# A nanobody against 30S ribosomal protein S23

Target, bacterial 30S ribosomal protein S23: MQVTSLQVEAHVPTITRFEEIEAWQSARQLTQRIYALSSQGAFARDFGLRDQMRRASVSVMSNIAEGFESRTQGLFVEFLGRAKGSAGKLRAQLYAGLDAGYIEQALFHELTQLAELCSRQIARFMQYLSNAGAERRLREEYTEYQLPDAD

Starting nanobody: QVQLQESGGGLVQAGGSLRLSCAASGNIFSILDFGWYRQAPGKERELVASIVGEVLINYADSVKGRFTISRDNAKNTVYLQMNSLKPEDTAVYYCAAGDSDRVSLFFGSEEKYDYWGQGTQVTVSS

Predicted structure:
């Protein structure tokens, strides 16, 4: 984003698509890695764990998108909480893949770091939504208090 | 205090390659995340590639498969290898760095980055 003195305006970017959300992009990469990993060797034949981990990774993406498409901030935050929970579930399942021998130690650390990053990005977005709602509420209250005092 | 200096830009024919370098001064290279941005005349600056820690790499759709970002902690340097260059890649390329603890809300947002280089011109002729 750019605002010039000629033009003006530093302002918070407006987004209209869930693809613009950083956490969604990270969740997409996490999902791509889970599908690639679970399509190889013995892991591909472990239908139980494979399907569980694929479902958890896709759930992060889908819950972020569904929350964005909802029409209320409360629903958006609720779906983001589900997305954060799914990221945590996937991170736990990475231990199962490690212990089963499907995931090498180095890759386990990489995927764990990616799941944790995604979780922090979701949490930051949830904080952003809470702060934006609080700022809007404070702005509305300030405007009412500047009108004739009701006290 | 971090200073970033880009180098490696220049004039290249379509289909060619360039490698940009971003040298970082200061003692905190290892706790920074990096991005490459570009700005063509009359356009907004856009993210080209980013590297978070050593594990999360993102690319703009327009450069996927052609560009590679990497970092060399021993040399305090970040690279952007640009292959199969096209005239639409013509732009000033900027290196950006930010604290690894910062996360951004929106993909491509410059809010993650506190430090910026002066830019290096890349011109791709047809």
């Amino acid at each position: 984003m750019q605002v010039t003195s000629l033009q003006v305006e530093a302002h918070v970017p407006t987004i209209t698509r869930f693809e613009e959300i950083e956490a969604w992009q990270s969740a997409r990469q996490l999902t791509q890695r889970i599908y690639a990993l679970s399509s190889q060797g013995a892991f591909a034949r472990d239908f139980g764990l494979r399907d569980q981990m694929r479902r958890a990774s896709v759930s992060v993406m889908s819950n972020i998108a569904e929350g964005f498409e909802s029409r209320t901030q409360g629903l958006f935050v609720e779906f983001l909480g589900r997305a954060k929970g799914s990221a945590g579930k996937l991170r736990a399942q990475l231990y199962a893949g490690l212990d089963a021998g499907y995931i090498e130690q180095a890759l386990f650390h990489e995927l764990t770091q990616l799941a944790e990053l995604c979780s922090r990005q979701i949490a930051r977005f949830m904080q952003y939504l809470s702060n934006a709602g609080a700022e809007r509420r404070l702005r509305e209250e300030y405007t009412e208090y500047q009108l004739p005092d009701a006290d | 205090q971090v200073q970033l200096q880009e180098s490696g830009g220049g004039l290249v024919q379509a289909g060619g390659s360039l490698r940009l370098s971003c040298a970082a001064s200061g003692n905190i290279f290892s706790i920074l995340d990096f991005g490459w941005y570009r700005q063509a005349p009359g356009k907004e600056r856009e993210l080209v590639a980013s590297i978070v820690g050593e594990v999360l790499i993102n690319y703009a759709d327009s450069v996927k498969g052609r560009f590679t970002i990497s970092r060399d902690n021993a040399k305090n340097t970040v690279y952007l290898q640009m292959n199969s260059l096209k005239p639409e890649d013509t732009a000033v390329y900027y290196c950006a760095a930010g604290d690894s603890d910062r996360v951004s809300l929106f993909f491509g947002s410059e809010e993650k980055y506190d430090y910026w280089g002066q830019g290096t011109q890349v011109t791709v002729s047809s």

The site was mostly helical. The nanobody's CDR2 lay against target Gln29, Arg33, Glu110, Leu114 and Leu117. Its CDR3 hydrogen-bonded to the backbone of target Glu20 and Glu22 and packed against a patch that included target Ile15, Arg124, Phe125 and Tyr128.

Every structure and binding effect described here was computed, and none was measured. Residues are numbered sequentially along each chain, not by an antibody scheme. Each variant was built on the working design, the best one so far, and compared with it.

## The CDR3 contact strip

Honestly, Val55→Thr/Phe106→Tyr looked like a big step backward for predicted binding. Binder Val55 had packed on target Glu110 and made a backbone hydrogen bond to Arg33, while binder Phe106 had rested on target Ile15 and Phe125. The variant could not be placed with confidence. Both mutations added a hydroxyl to a nonpolar side chain, which is costly if it is buried without a partner, but either could have been responsible.

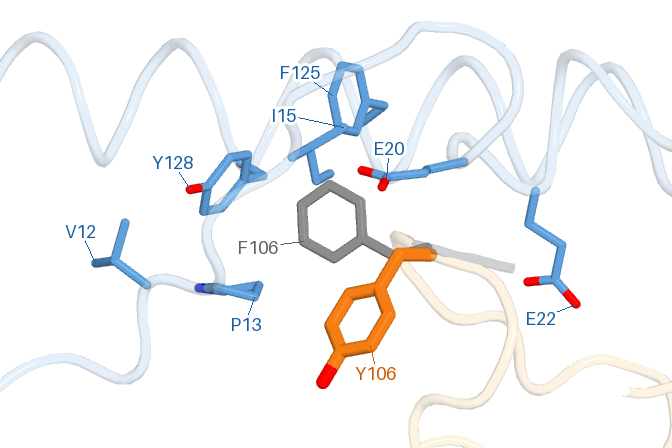
Phe106→Tyr near target Ile15, Phe125 and Tyr128, with the old side chain gray, the new one orange and target residues blue. Here and below, any dashes link polar atoms that lie close in one sampled model; the text goes by what most predictions agree on, which may be fewer bonds.

I'd call Ser104→Phe a heavy loser in the predictions. The binder's serine had hydrogen-bonded to target Glu22, and with phenylalanine there was no reliable pose. A large ring that cannot donate that bond was probably a poor neighbor for the carboxylate.

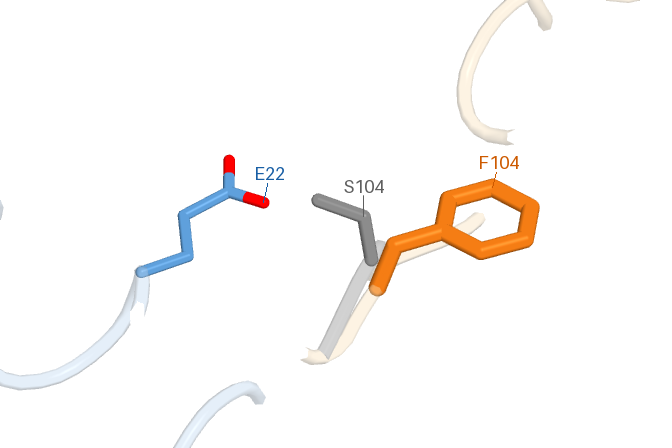
Ser104→Phe beside target Glu22.

In terms of predicted binding, Leu105→Ile/Phe107→Val made the nanobody superior, and it became the working design. Binder Ile105 kept leucine's backbone bond to target Glu22 and its packing on Arg124, Phe125 and Tyr128. Binder Val107 kept the backbone bond to target Glu20 and now packed on that residue, where phenylalanine had leaned on Glu22 and Gln25. Binder Val55 also gained target Leu114. Beta-branched residues favor an extended backbone, so they may have steadied this strand-like pairing, though I couldn't divide the credit.

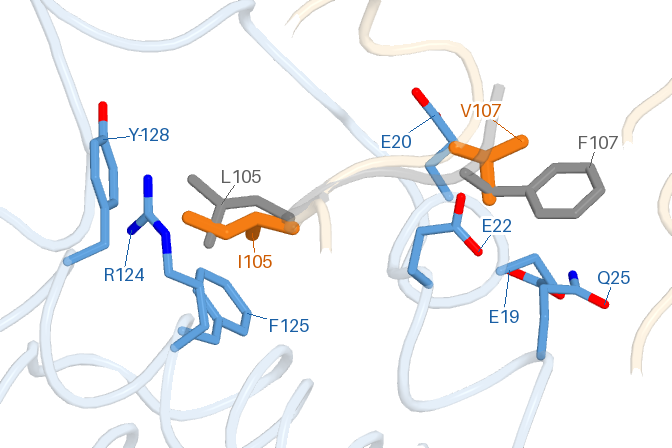
Leu105→Ile/Phe107→Val with target Glu20, Glu22, Gln25, Arg124, Phe125 and Tyr128.

## The helical face around target Leu117

Relative to the working design, Val52→Ile/Val103→Ile was predicted to bind better, and both mutations were carried forward. Binder residue 52 in CDR2 still packed on target Leu117, and residue 103 in CDR3 on target Arg120, Gln121 and Arg124. The unchanged partners did not explain the gain. My guess is that an extra carbon at one or both positions filled space against the leucine or the aliphatic stems of those long polar side chains.

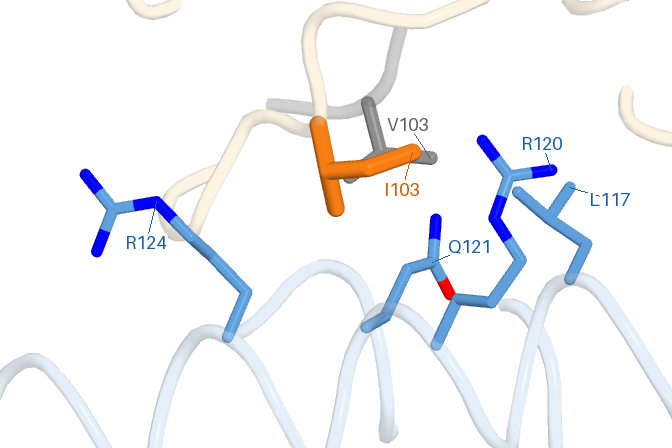
Val103→Ile against target Leu117, Arg120, Gln121 and Arg124.

Leu56→Tyr came out as likely tighter in the modelling and was kept. In the preceding model, the binder's leucine had packed on target Ser26, Gln29 and Leu117. Tyrosine held those, added Gln25 and Leu114, and hydrogen-bonded to both the backbone and the side chain of Glu22. Binder Ser104 also came to pack on target Glu22. Tyrosine seemed to suit this mixed pocket, with a ring to cover the leucines and a hydroxyl for the polar end.

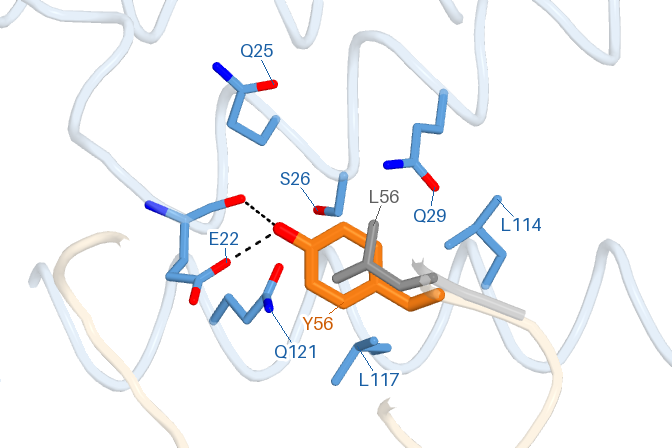
Leu56→Tyr among target Glu22, Gln25, Ser26, Gln29, Leu114 and Leu117.

## Around target Glu22 and Ile15

Against the target, Tyr56→Lys/Val107→Tyr made for a much worse predicted binder. On paper binder Lys56 looked reasonable: it kept the bond to the backbone of target Glu22, formed a salt bridge with that residue and hydrogen-bonded to Ser26, although it lost Gln25. Binder Tyr107 kept the backbone bond to target Glu20 but traded packing on Glu22 for Gln25, and binder Ser104 lost its packing on Glu22 too. The salt bridge apparently could not offset losing the ring at 56, restoring bulk at 107, or both.

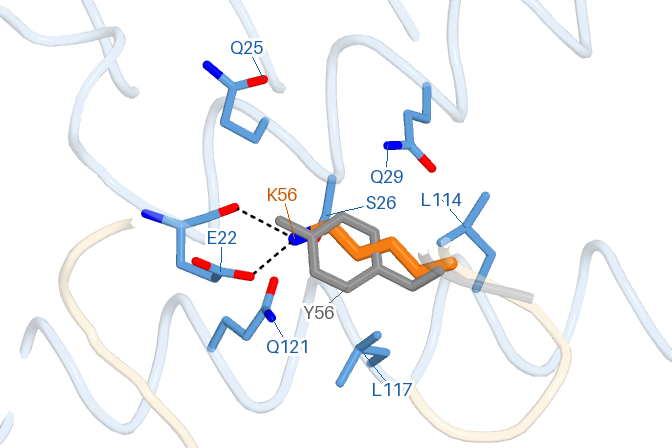
Tyr56→Lys among target Glu22, Gln25, Ser26, Gln29, Leu114 and Leu117.

The Asn58→Asp/Gly108→Ala mutant looked, frankly, like a major setback in the modelling, and gave no trustworthy pose. Binder Asn58 had hydrogen-bonded to target Glu22 and Gln29, while binder Gly108 had only grazed Glu22. Aspartate would replace a donor with a negative charge beside a glutamate, and alanine might crowd or stiffen the loop. Either could have done the damage.

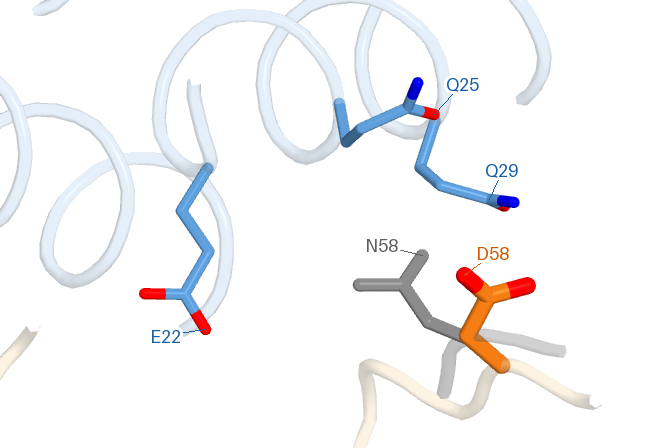
Asn58→Asp near target Glu22, Gln25 and Gln29.

I'd rate Ser100→Phe/Phe106→Tyr a loser by a wide margin for predicted binding. Binder Ser100 had no lasting contact, and its replacement merely brushed target Arg120. Binder Phe106 had packed on target Ile15, Phe125 and Tyr128, whereas tyrosine kept Ile15 but left the aromatics for Val12 and Pro13. Binder Val107 gained target Gln25, and binder Ser104 lost its packing on Glu22. I suspected that the hydroxyl had pushed the ring out of its hydrophobic seat, though Phe100 may have contributed.

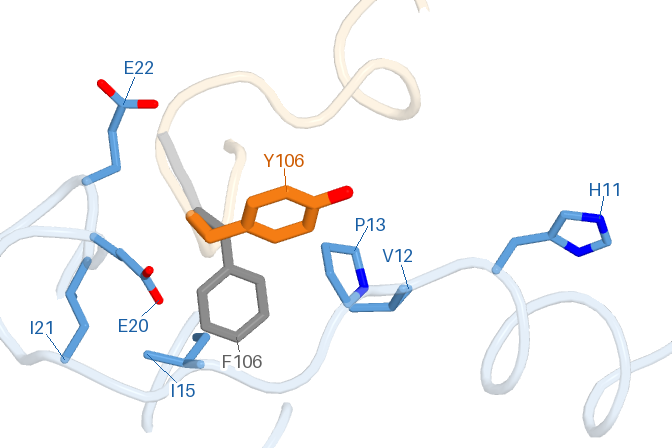
Phe106→Tyr near target Val12, Pro13 and Ile15.

Ser104→Lys/Phe106→Tyr left the nanobody far inferior in computed binding. Binder Lys104 packed on target Glu22, as serine had, and added a salt bridge, but the pose shifted. Binder Tyr106 again abandoned target Phe125 and Tyr128, lying on Pro13 and Ile15. All three variants with Tyr106 had now fared badly, which made it the natural suspect, although it was never tested alone.

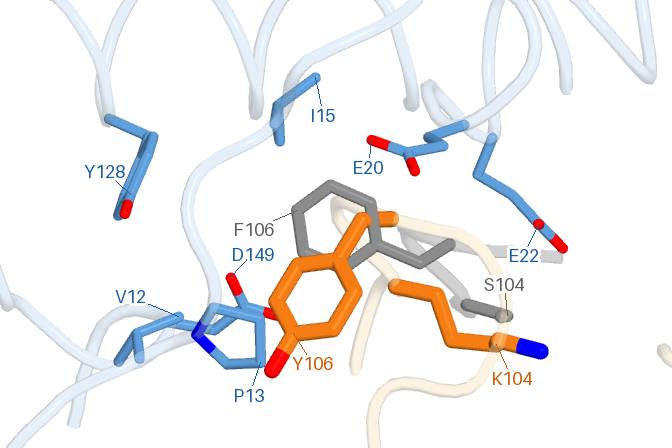
Ser104→Lys/Phe106→Tyr with target Pro13, Ile15, Glu22 and Tyr128.

## CDR2 and the outlying part of CDR3

Compared with the working design, Val55→His/Tyr56→His was predicted to bind worse. Binder Val55 had packed on target Glu110, Gln113 and Leu114, and histidine retained only Glu110. Binder His56 hydrogen-bonded to target Ser26 and Gln29 and still covered the leucines, but lost Glu22 and Gln25. The shorter ring seemed unable to span the pocket, and the thinner packing at 55 may have added to the cost.

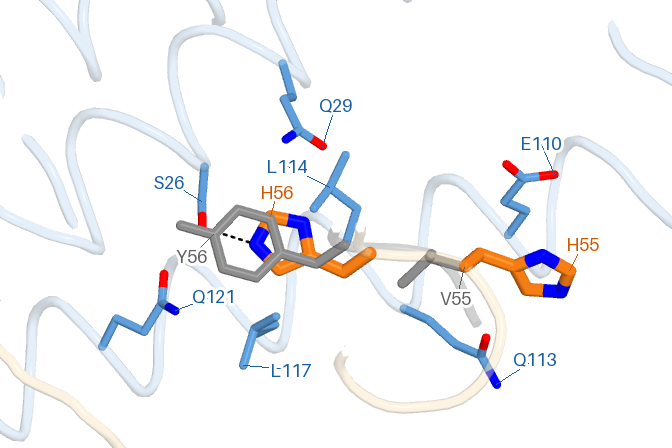
Val55→His/Tyr56→His with target Ser26, Gln29, Glu110, Gln113, Leu114 and Leu117.

Ile57→Tyr/Ser100→Asp came out as likely looser in the predictions. Binder residue 57 kept its backbone bond to target Gln29, and binder residue 100 had no stable contact before or after. The losses appeared at binder Tyr56, which gave up target Leu114 and its bond to the Glu22 backbone. A bulkier neighbor may have nudged it, though an effect of the new charge on CDR3 could not be excluded.

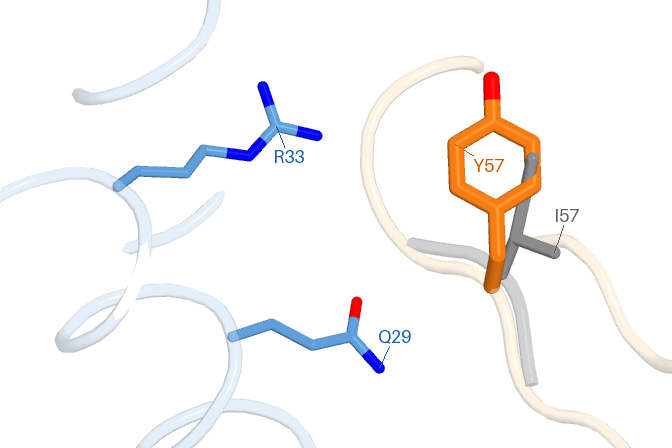
Ile57→Tyr near target Gln29 and Arg33.

Asp101→Arg made for an essentially unchanged binder in the predictions and was not kept. Neither side chain at this CDR3 position touched the target consistently, which probably explains why even a charge reversal mattered so little.

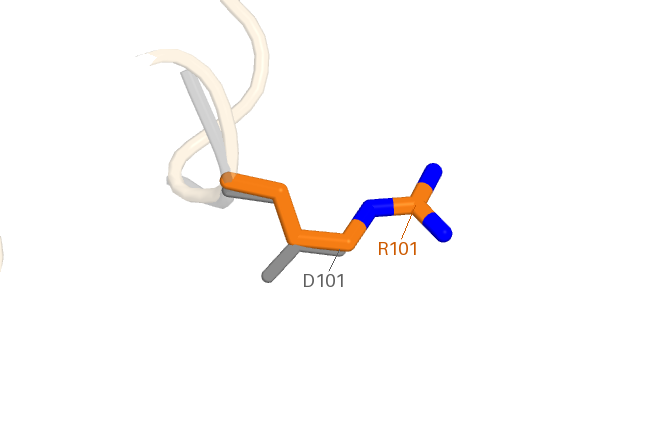
Asp101→Arg, with no target residue close enough to be drawn.

## The hydrophobic contacts and the Glu22 network

To be honest, Ile52→Gly/Ile105→Phe looked like a long step backward in computed binding. Glycine removed the packing of binder residue 52 on target Leu117 and probably loosened CDR2. Binder Phe105 kept isoleucine's backbone bond to target Glu22 and its contacts with Arg124, Phe125 and Tyr128. The loop around it adjusted, however: binder Phe106 gained target Ile21, binder Val107 gained Gln25, and binder Ser104 lost its packing on Glu22. The missing side chain at 52 was the simplest explanation, but the larger ring at 105 was not cleared.

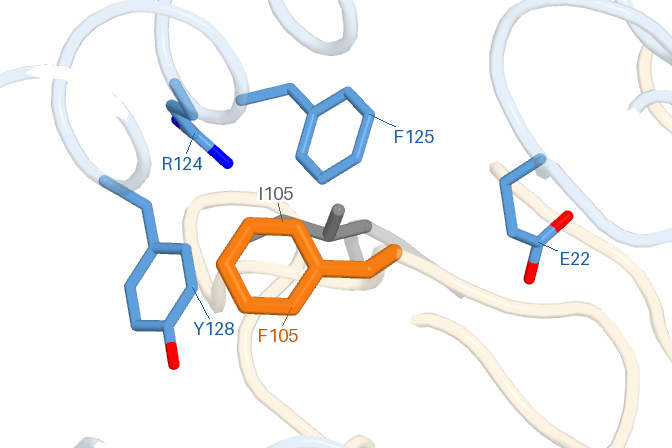
Ile105→Phe with target Glu22, Arg124, Phe125 and Tyr128.

I'd call Tyr56→Phe/Ser104→Thr a loser for predicted binding. Binder Phe56 kept all of tyrosine's packing, but could only rest against target Glu22 where the hydroxyl had hydrogen-bonded. Binder Thr104 made a hydrogen bond to Glu22 where serine had simply packed, without rescuing the variant. This suggested that the tyrosine hydroxyl mattered, provided threonine's extra methyl was not itself the problem.

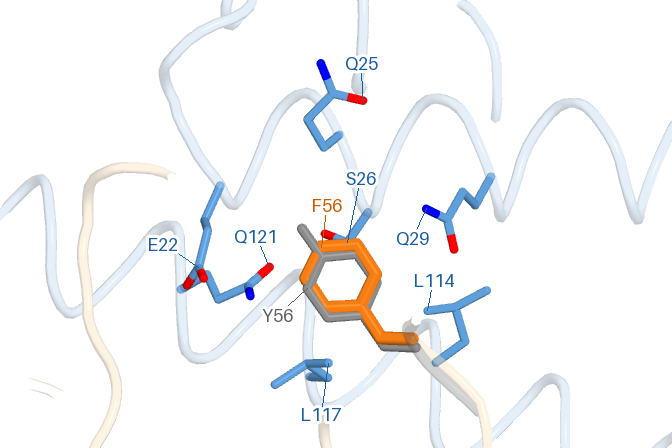
Tyr56→Phe among target Glu22, Gln25, Ser26, Gln29, Leu114 and Leu117.

In terms of modelled binding, Asn58→Gln left the nanobody about on par with the working design, and asparagine stayed. The longer amide kept the hydrogen bond to target Gln29 and lost the one to Glu22. That bond therefore seemed dispensable, hinting that the earlier Asp58 variant had suffered from its charge or from the accompanying Ala108.

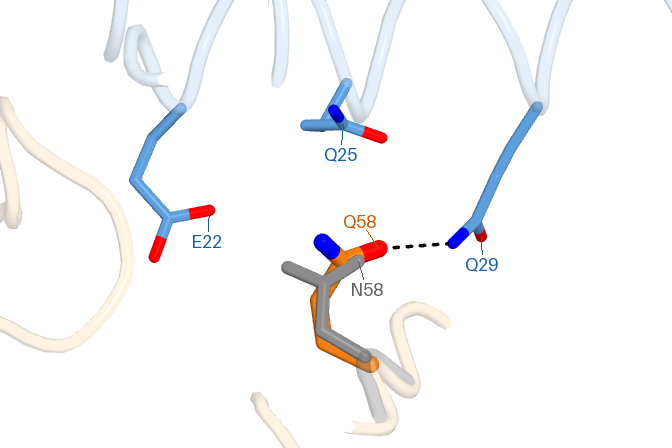
Asn58→Gln near target Glu22, Gln25 and Gln29.

Relative to the working design, Gly108→Ile was predicted to bind far worse. The binder's glycine had made only glancing contact with target Glu22, yet isoleucine left no dependable pose. Together with the Ala108 variant, this suggested that the position either had little room for a side chain or needed a backbone conformation that glycine adopts most easily.

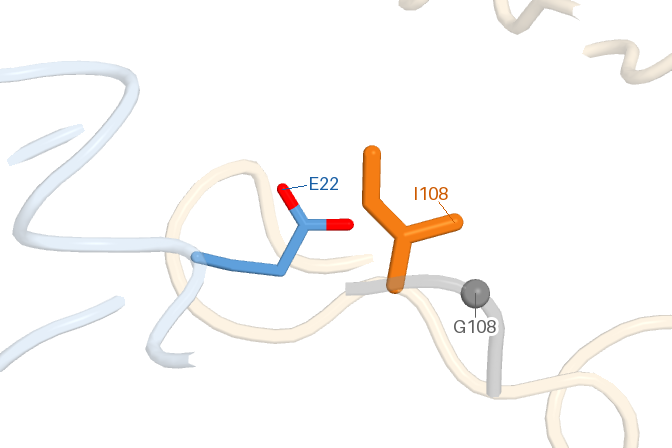
Gly108→Ile beside target Glu22, with the variant laid onto the earlier design's pose.

Tyr56→Asp/Ile105→Asn came out as likely much looser in the modelling, with no convincing placement on the target. Binder Tyr56 had linked target Glu22 to Leu114 and Leu117, and binder Ile105 had packed on target Arg124, Phe125 and Tyr128. Both loops thus lost nonpolar surface at once, and aspartate would also have put a negative charge in the pocket leading to Glu22. Either change might have sufficed.

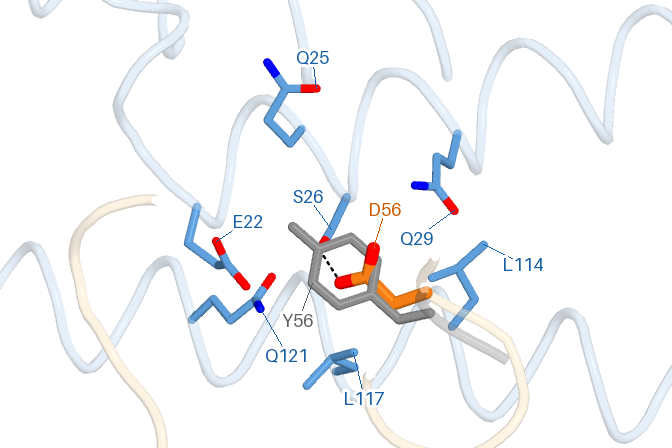
Tyr56→Asp with target Glu22, Gln25, Ser26, Gln29, Leu114 and Leu117.

## What this target wants

The best design overall carried Val52→Ile/Leu56→Tyr/Val103→Ile/Leu105→Ile/Phe107→Val. It was predicted to bind far better than the starting nanobody, with a confidently modelled interface.

Final nanobody: QVQLQESGGGLVQAGGSLRLSCAASGNIFSILDFGWYRQAPGKERELVASIIGEVYINYADSVKGRFTISRDNAKNTVYLQMNSLKPEDTAVYYCAAGDSDRISIFVGSEEKYDYWGQGTQVTVSS

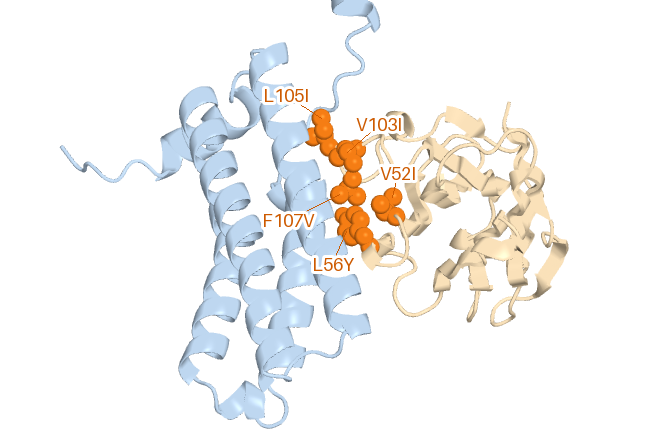
The whole final complex, with the target pale blue, the binder pale orange and the side chains that differ from the start as orange spheres.

In the binder's CDR2, the predictions favored tyrosine at 56, the only gain traced to a single mutation, with its ring on target Leu114 and Leu117 and its hydroxyl toward Glu22. Around it they favored aliphatic residues, Ile52 on target Leu117 and Val55 by Leu114, along with Ile57 and a neutral amide at 58, both hydrogen-bonded to target Gln29.

In CDR3, they favored Ile103 against target Gln121 and Arg124, and beta-branched Ile105 and Val107 where the backbone paired with target Glu22 and Glu20. Phe106 was preferred against target Ile15, Phe125 and Tyr128, with a small serine at 104 and glycine at 108. Binder position 101 tolerated either charge.

The clearest things to avoid, by these predictions, were bulky hydrophobic residues at binder positions 104 and 108. The paired mutations also argued, less directly, against a hydroxyl on the ring at 106, stripping the side chain from 52, and aspartate at 56 or 58. Neither lysine salt bridge to target Glu22 rescued its variant, so the models favored surrounding that glutamate with neutral hydrogen-bond partners while keeping the hydrophobic packing intact.